A binder for this site on MraZ, a transcriptional regulator from Methylocella silvestris, faced a mixed chemical problem. A largely helical patch rich in nonpolar side chains lay beside acidic residues and loop backbone. Burying nonpolar surface is generally favorable, but polar groups that lose their water need new partners.

Target sequence: MDGYVSHYTNKLDAKGRVSIPAPFRAVLVRDGFDGLYVHPSIDQEALDCGGHALLREIDGLLSGLSPYSEERDLFSTALIGTSEILKVDSEGRTILTETLKSYAGITGEVTFVGHGHKFQIWEPGRFRAHLEEARNRVRDLRRQLSARHAAPDAPPLRSHGARE

Starting binder: MSEEEYAKLLLKLARIVLFFLVMNVKNKEEFKKKLKKLERVVLKASNMSKEDRKELMRQLRKAMKAWEERQKKLKQ

The 76-residue minibinder met the target mainly through helix 1, with support from helix 2. All structures and binding effects described here were computed, not measured. Each mutant was built on and compared with the baseline, the best design up to that point.

## Mutant 1: R15K

R15K changed a helix 1 arginine that hydrogen-bonded to the target's I42 backbone and Y103. With lysine present, the binder's predicted hold probably loosened. K15 found no steady partner, suggesting that positive charge alone did not replace arginine's hydrogen bonds in this setting. The starting design remained the baseline.

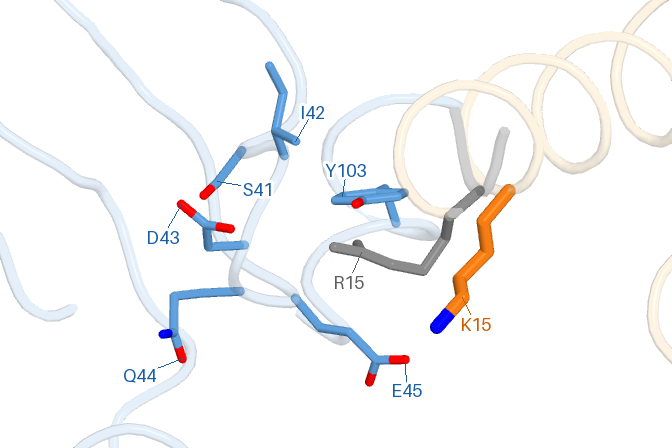
R15K near target I42, D43 and Y103, with the old side chain gray, the new one orange and target residues blue. These views use one predicted model apiece and draw its polar contacts as dashes; the description keeps to bonds found in a majority of the models.

## Mutant 2: L13I/R15Y/V17M

Three helix 1 residues changed in L13I/R15Y/V17M. L13 had touched target I42, L65 and F75, R15 had bonded to I42 and Y103, and V17 had met L74, F75 and A78. Basically, predicted binding went nowhere, and the set was dropped.

I13 traded target L65 for L74, A78 and L79, while M17 traded F75 for T77. Y15 hydrogen-bonded to target E45 and leaned on Y103. Gains and losses may have cancelled.

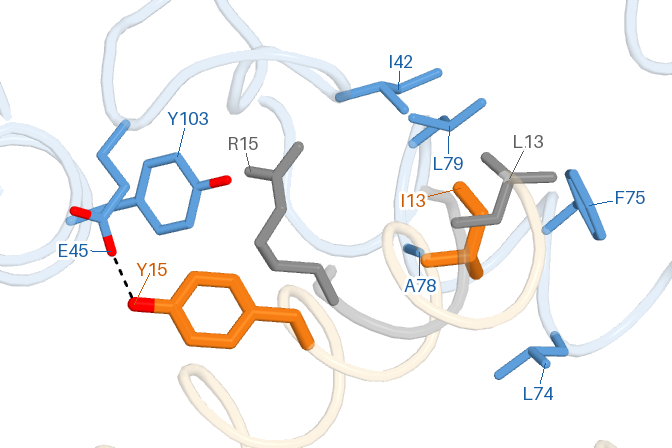
L13I and R15Y among target I42, E45, F75, L79 and Y103.

## Mutant 3: A14S

A14S added a hydroxyl to a helix 1 residue that only grazed target F75. Introduced into the binder, it gave slightly improved computed affinity and joined the baseline. Serine grazed the same ring, so the contacts did not explain the gain.

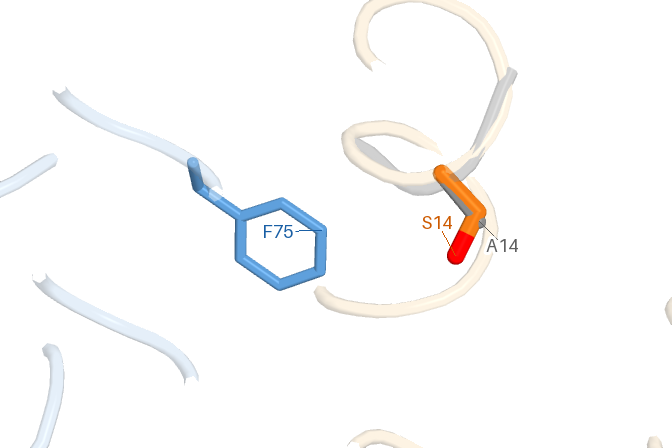
A14S beside target F75.

## Mutant 4: F20Y

F20Y modified the helix 1 ring lying against target A78, G81 and T82. With tyrosine in place, the modelled grip held about steady. Y20 kept the same partners, and its hydroxyl apparently added little. The baseline retained F20.

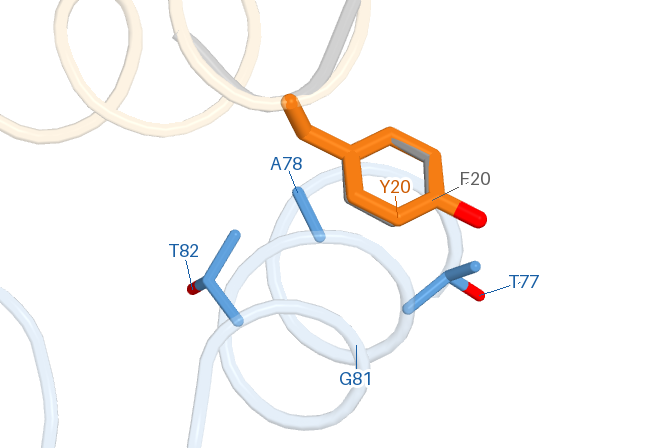
F20Y against target T77, A78, G81 and T82.

## Mutant 5: R15N/M23T

R15N/M23T shortened two helix 1 residues: R15, bonded to the target's I42 backbone, and M23, which brushed target T99 and S102. The pair nudged predicted binding slightly downward and was discarded.

N15 had no lasting contact, and T23 just reached target T99. Asparagine may have been too short to reach the loop, although the two effects were not separated.

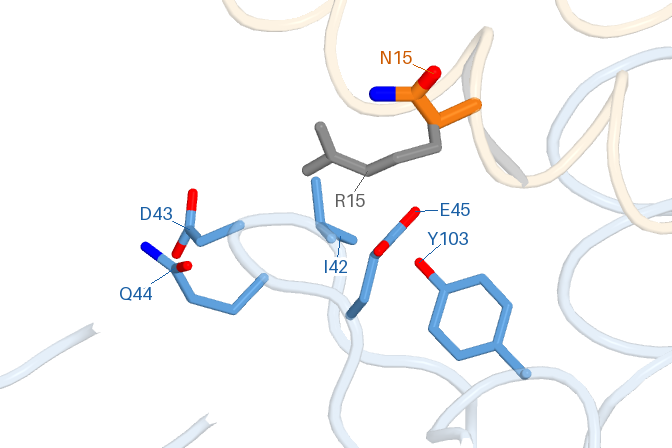
R15N near target I42, D43 and Y103.

## Mutant 6: Y6M/R15N/V17Y

Y6M/R15N/V17Y spanned much of helix 1. Y6 had rested on target L65 and hydrogen-bonded to E71 and the S66 backbone. R15 had bonded to target I42, and V17 had touched L74, F75 and A78. Together, the substitutions compromised predicted affinity, and none was kept.

M6 still touched target L65 but made no hydrogen bonds, N15 lost steady contact, and Y17 kept valine's partners. The missing polar bonds were one plausible cause, and the added bulk at binder position 17 another.

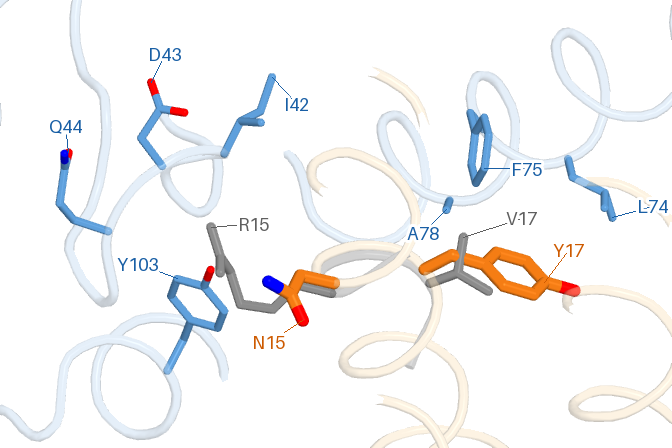
V17Y and R15N with target I42, L74, F75, A78 and Y103.

## Mutant 7: F20Y/Q59R

F20Y/Q59R changed the ring over target A78, G81 and T82, along with a helix 3 glutamine that had no stable target contact. Provided both were present, the binder's predicted hold tightened, and both entered the baseline.

Y20 kept the same partners and R59 stayed off the interface, while binder R15 gained packing against target I42 and Y103. Since F20Y alone had been neutral, the comparison pointed to an indirect effect of Q59R, by itself or with the tyrosine.

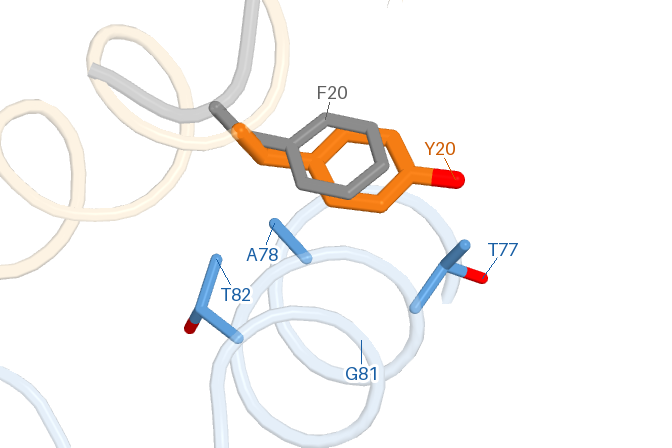
F20Y beside target T77, A78, G81 and T82.

## Mutant 8: V17A/K62E

V17A/K62E trimmed the valine touching target L74, F75 and A78 and reversed the charge of a helix 3 lysine paired with target E45. Overall, this pushed computed binding upward, and both substitutions were carried forward.

A17 touched only target F75, and the salt bridge disappeared. However, binder Y20 now reached target T77, and binder V42 reached F75. A smaller residue may have let the helices settle differently, though neither substitution was tested alone.

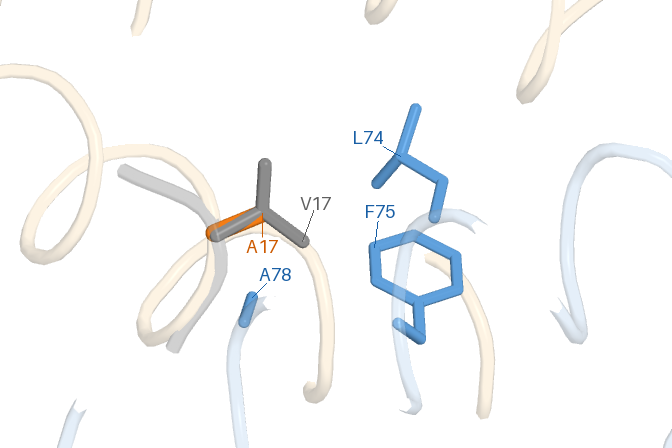
V17A facing target L74, F75 and A78.

## Mutant 9: L10F

L10F enlarged a helix 1 leucine nestled against target E71 and F75. Once introduced, it severely compromised modelled affinity, so leucine stayed.

F10 reached target L65 as well, but binder Y6 lost both that contact and its hydrogen bonds to target S66. The ring probably crowded its neighbor, illustrating how one residue's new contact can come at another's expense.

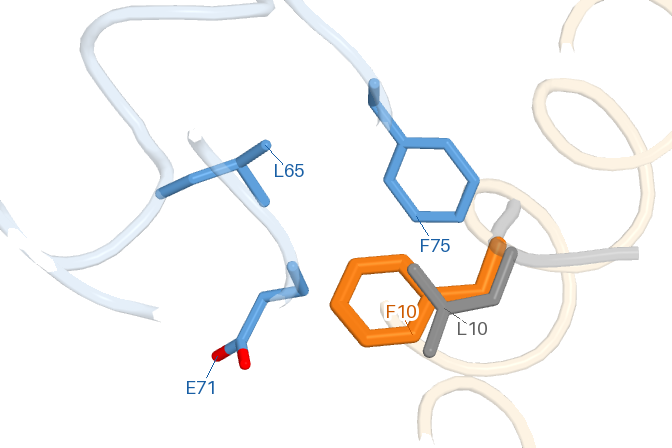
L10F among target L65, E71 and F75.

## Mutant 10: I16L

I16L moved the branch point of a helix 1 side chain touching target P40, I42, L79 and Y103. With leucine there, the predicted hold loosened, and the baseline stood.

L16 lost target Y103, and binder Y20 lost target T77. Because the two isomers are alike in size, shape was the likelier cause.

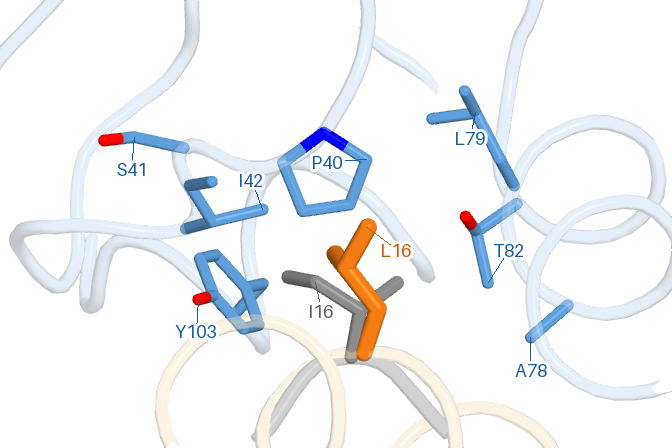
I16L with target P40, I42, L79 and Y103.

## Mutant 11: I16V/L21F/K33R

I16V/L21F/K33R altered the same isoleucine, plus L21 in helix 1 and K33 in helix 2, neither in regular contact with the target. In sum, predicted binding edged slightly upward, making this the baseline.

F21 and R33 remained off the interface. V16 kept target P40, I42 and L79 but lost Y103, so that loss alone seemed a poor explanation for leucine's result. Valine shares isoleucine's branching next to the backbone, which may have suited the site, but the credit belonged to the trio.

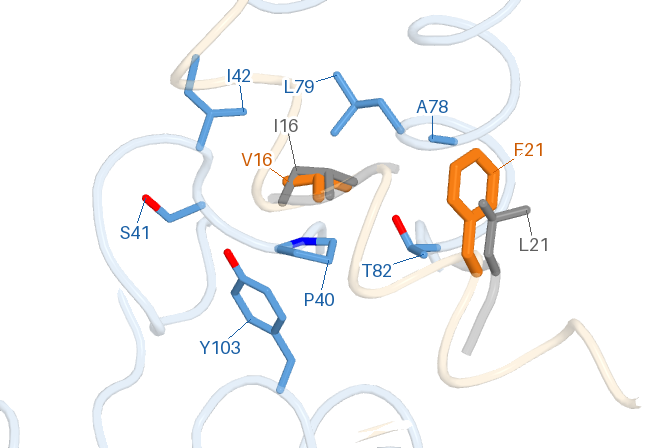
I16V and L21F, with target P40, I42, L79 and Y103.

## Mutant 12: R15N/F19L/Y20T

R15N/F19L/Y20T replaced three large helix 1 residues. R15 had bonded to the target backbone at I42 and D43 and touched Y103. F19 had covered target T82, T99, S102 and Y103, and Y20 had covered T77, A78, G81 and T82. Built into the binder, the set greatly weakened expected affinity and was rejected.

The binder could no longer be placed reliably on the target. Losing two rings and the arginine together plausibly removed too much of the interface.

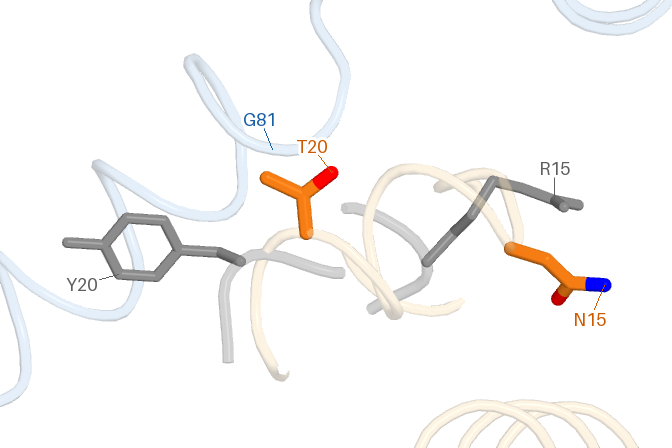
Y20T and R15N with target G81, the old binder laid onto the new pose.

## Mutant 13: L60Q

L60Q made a helix 3 position polar, where leucine had no persistent target contact. With it present, the computed hold tightened slightly, and it was adopted. Q60 also lay off the interface, leaving the gain unexplained by contacts.

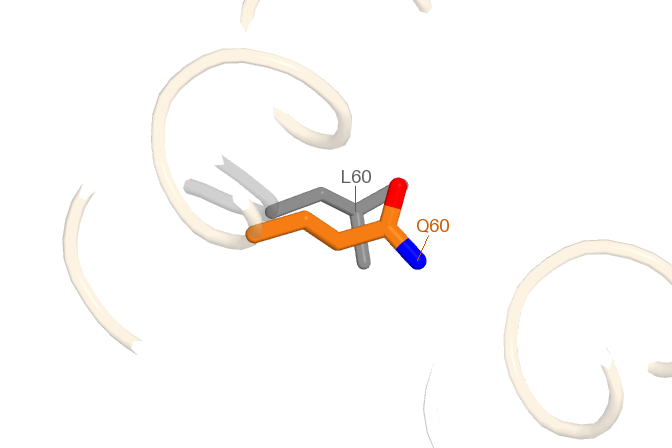
L60Q, with no target residue close enough to be drawn.

## Mutant 14: Y6Q

Y6Q replaced the tyrosine that rested on target L65 and hydrogen-bonded to S66 and E71. Put simply, it drove predicted binding downward, and Y6 was retained.

Q6 merely skimmed target E71. Glutamine can form hydrogen bonds, but it apparently could not match a rigid ring that both covered nonpolar surface and positioned a hydroxyl.

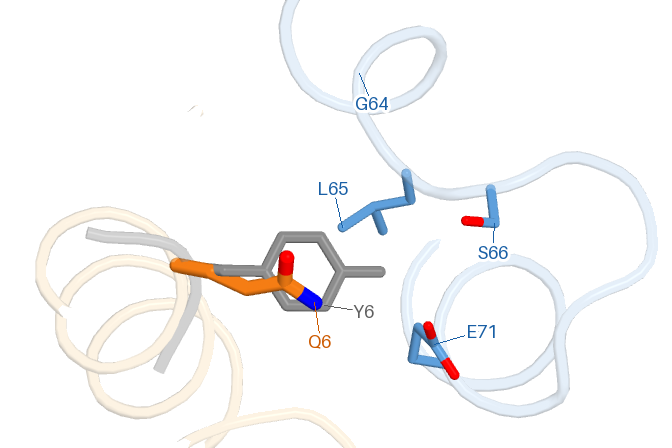
Y6Q near target G64, L65, S66 and E71.

## Mutant 15: M23Q/K75S

M23Q/K75S changed a methionine lying on target T99 and a helix 3 lysine without a steady target partner. Introduced together, they left modelled affinity roughly conserved and were not adopted. Q23 still lay on T99 and S75 stayed clear of the target, suggesting that neither original side chain was essential.

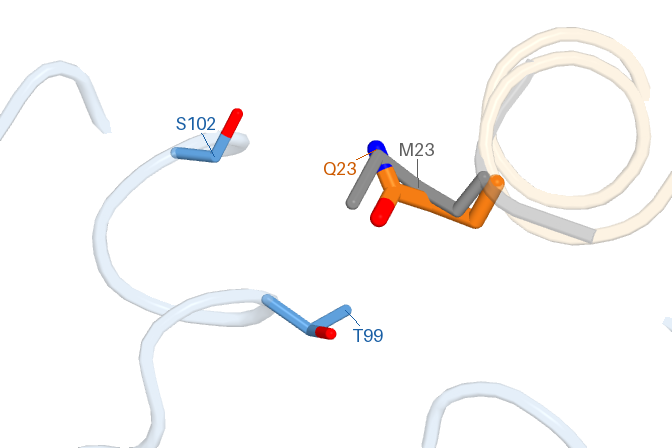
M23Q beside target T99 and S102.

## Mutant 16: Y20I/V41K

Y20I/V41K replaced the ring spanning target T77, A78, G81 and T82 and a helix 2 valine against target E70 and E71. With both present, the predicted grip loosened sharply, and the baseline was unchanged.

I20 retained only target T82. K41 formed a salt bridge with target D73, but binder L9 and L10 lost target L61 and F75, respectively. The new charge pair seemingly could not offset the disturbed packing.

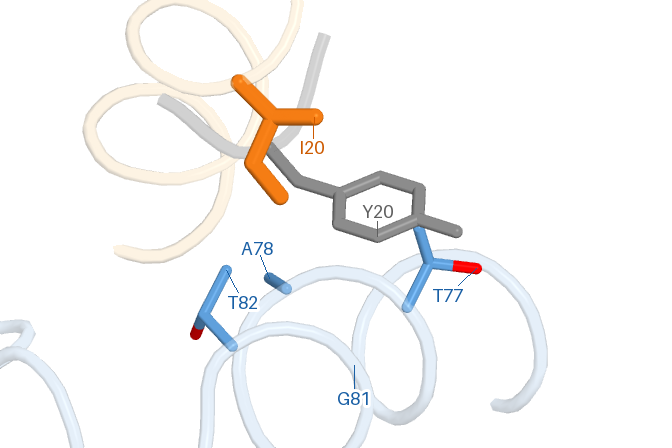
Y20I facing target T77, A78, G81 and T82.

## Mutant 17: L10Q

L10Q put an amide where leucine met target E71 and F75. Basically, it sent computed binding steeply downward and was discarded.

No dependable bound arrangement emerged, so new contacts could not be assigned. The likely penalty was burying a polar group against the target's phenylalanine. Taken with L10F, this suggested that both size and nonpolar character mattered here.

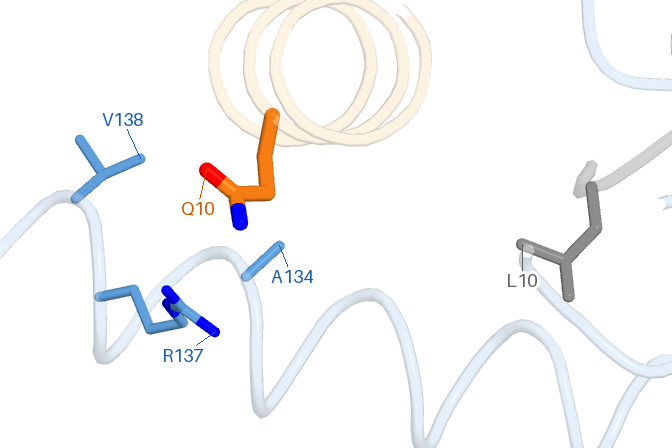
L10Q with target A134, R137 and V138, the old binder laid onto the new pose.

## Mutant 18: R15K/Y20W

R15K/Y20W exchanged the arginine engaging the target's I42 backbone and Y103, and enlarged the ring on target T77, A78, G81 and T82. Placed in the binder, the pair badly compromised predicted affinity and was dropped.

K15 made only glancing contacts, W20 lost target T77 and A78, and binder F19 lost target T82. Tryptophan may have been too bulky to lie along the target helix, though this mutant alone could not assign the blame.

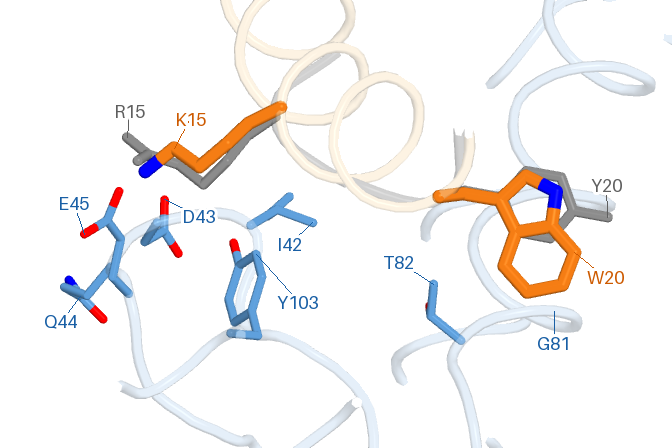
R15K and Y20W with target I42, D43, G81, T82 and Y103.

## Mutant 19: R15K

R15K was now made alone, replacing the same contacts with target I42 and Y103. Provided this was the only substitution, the predicted hold stayed about the same, and the baseline kept arginine.

K15 hydrogen-bonded to the target's D43 backbone and leaned on Y103, contacts it had lacked in mutant 1. Tolerance of lysine therefore seemed to depend on the surrounding sequence. The result also implicated Y20W, alone or combined with lysine, in the preceding loss.

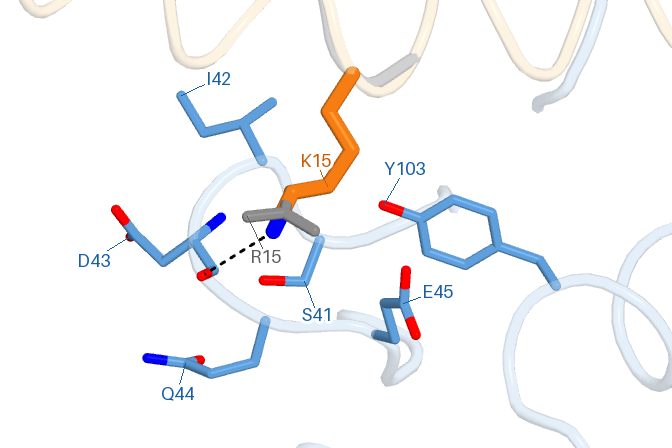
R15K beside target I42, D43 and Y103.

## The resulting design and its lessons

The best design was mutant 13, carrying A14S/I16V/V17A/F20Y/L21F/K33R/Q59R/L60Q/K62E. Its predicted binding was far better than that of the start, and its interface was modelled with confidence.

Final sequence: MSEEEYAKLLLKLSRVALFYFVMNVKNKEEFKRKLKKLERVVLKASNMSKEDRKELMRRQREAMKAWEERQKKLKQ

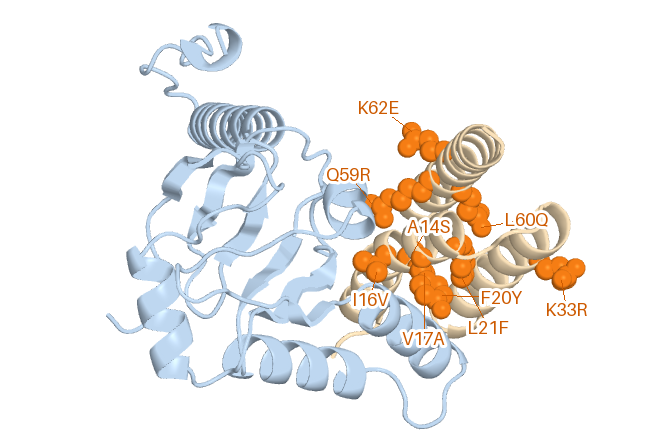
The whole final complex, with the target pale blue, the binder pale orange and side chains that differ from the start as orange spheres.

The predictions favored a closely fitted nonpolar face on helix 1, with L9, L10, L13, V16 and A17 covering target I42, L61, L65, F75 and L79. Leucine was strongly preferred at binder position 10, isoleucine or valine suited 16, and alanine sufficed at 17. On helix 2, L38 and V42 added cover for target F75, while R40 paired with target E70.

Around this core, the predictions favored aromatic rings and long hydrogen-bond donors. Binder position 6 did best with tyrosine, linking target L65, S66 and E71. Position 20 suited phenylalanine or tyrosine over target G81, with binder F19 alongside on target Y103. At binder position 15, arginine reached the target's loop backbone more consistently than lysine. Substitutions away from the interface also helped, for reasons the contacts did not reveal.

The predictions argued against a bulky ring or an amide at binder position 10, leucine at 16, and loss of the tyrosine at 6. Asparagine at 15 and threonine, isoleucine or tryptophan at 20 also looked best avoided, although those were tested only alongside other substitutions.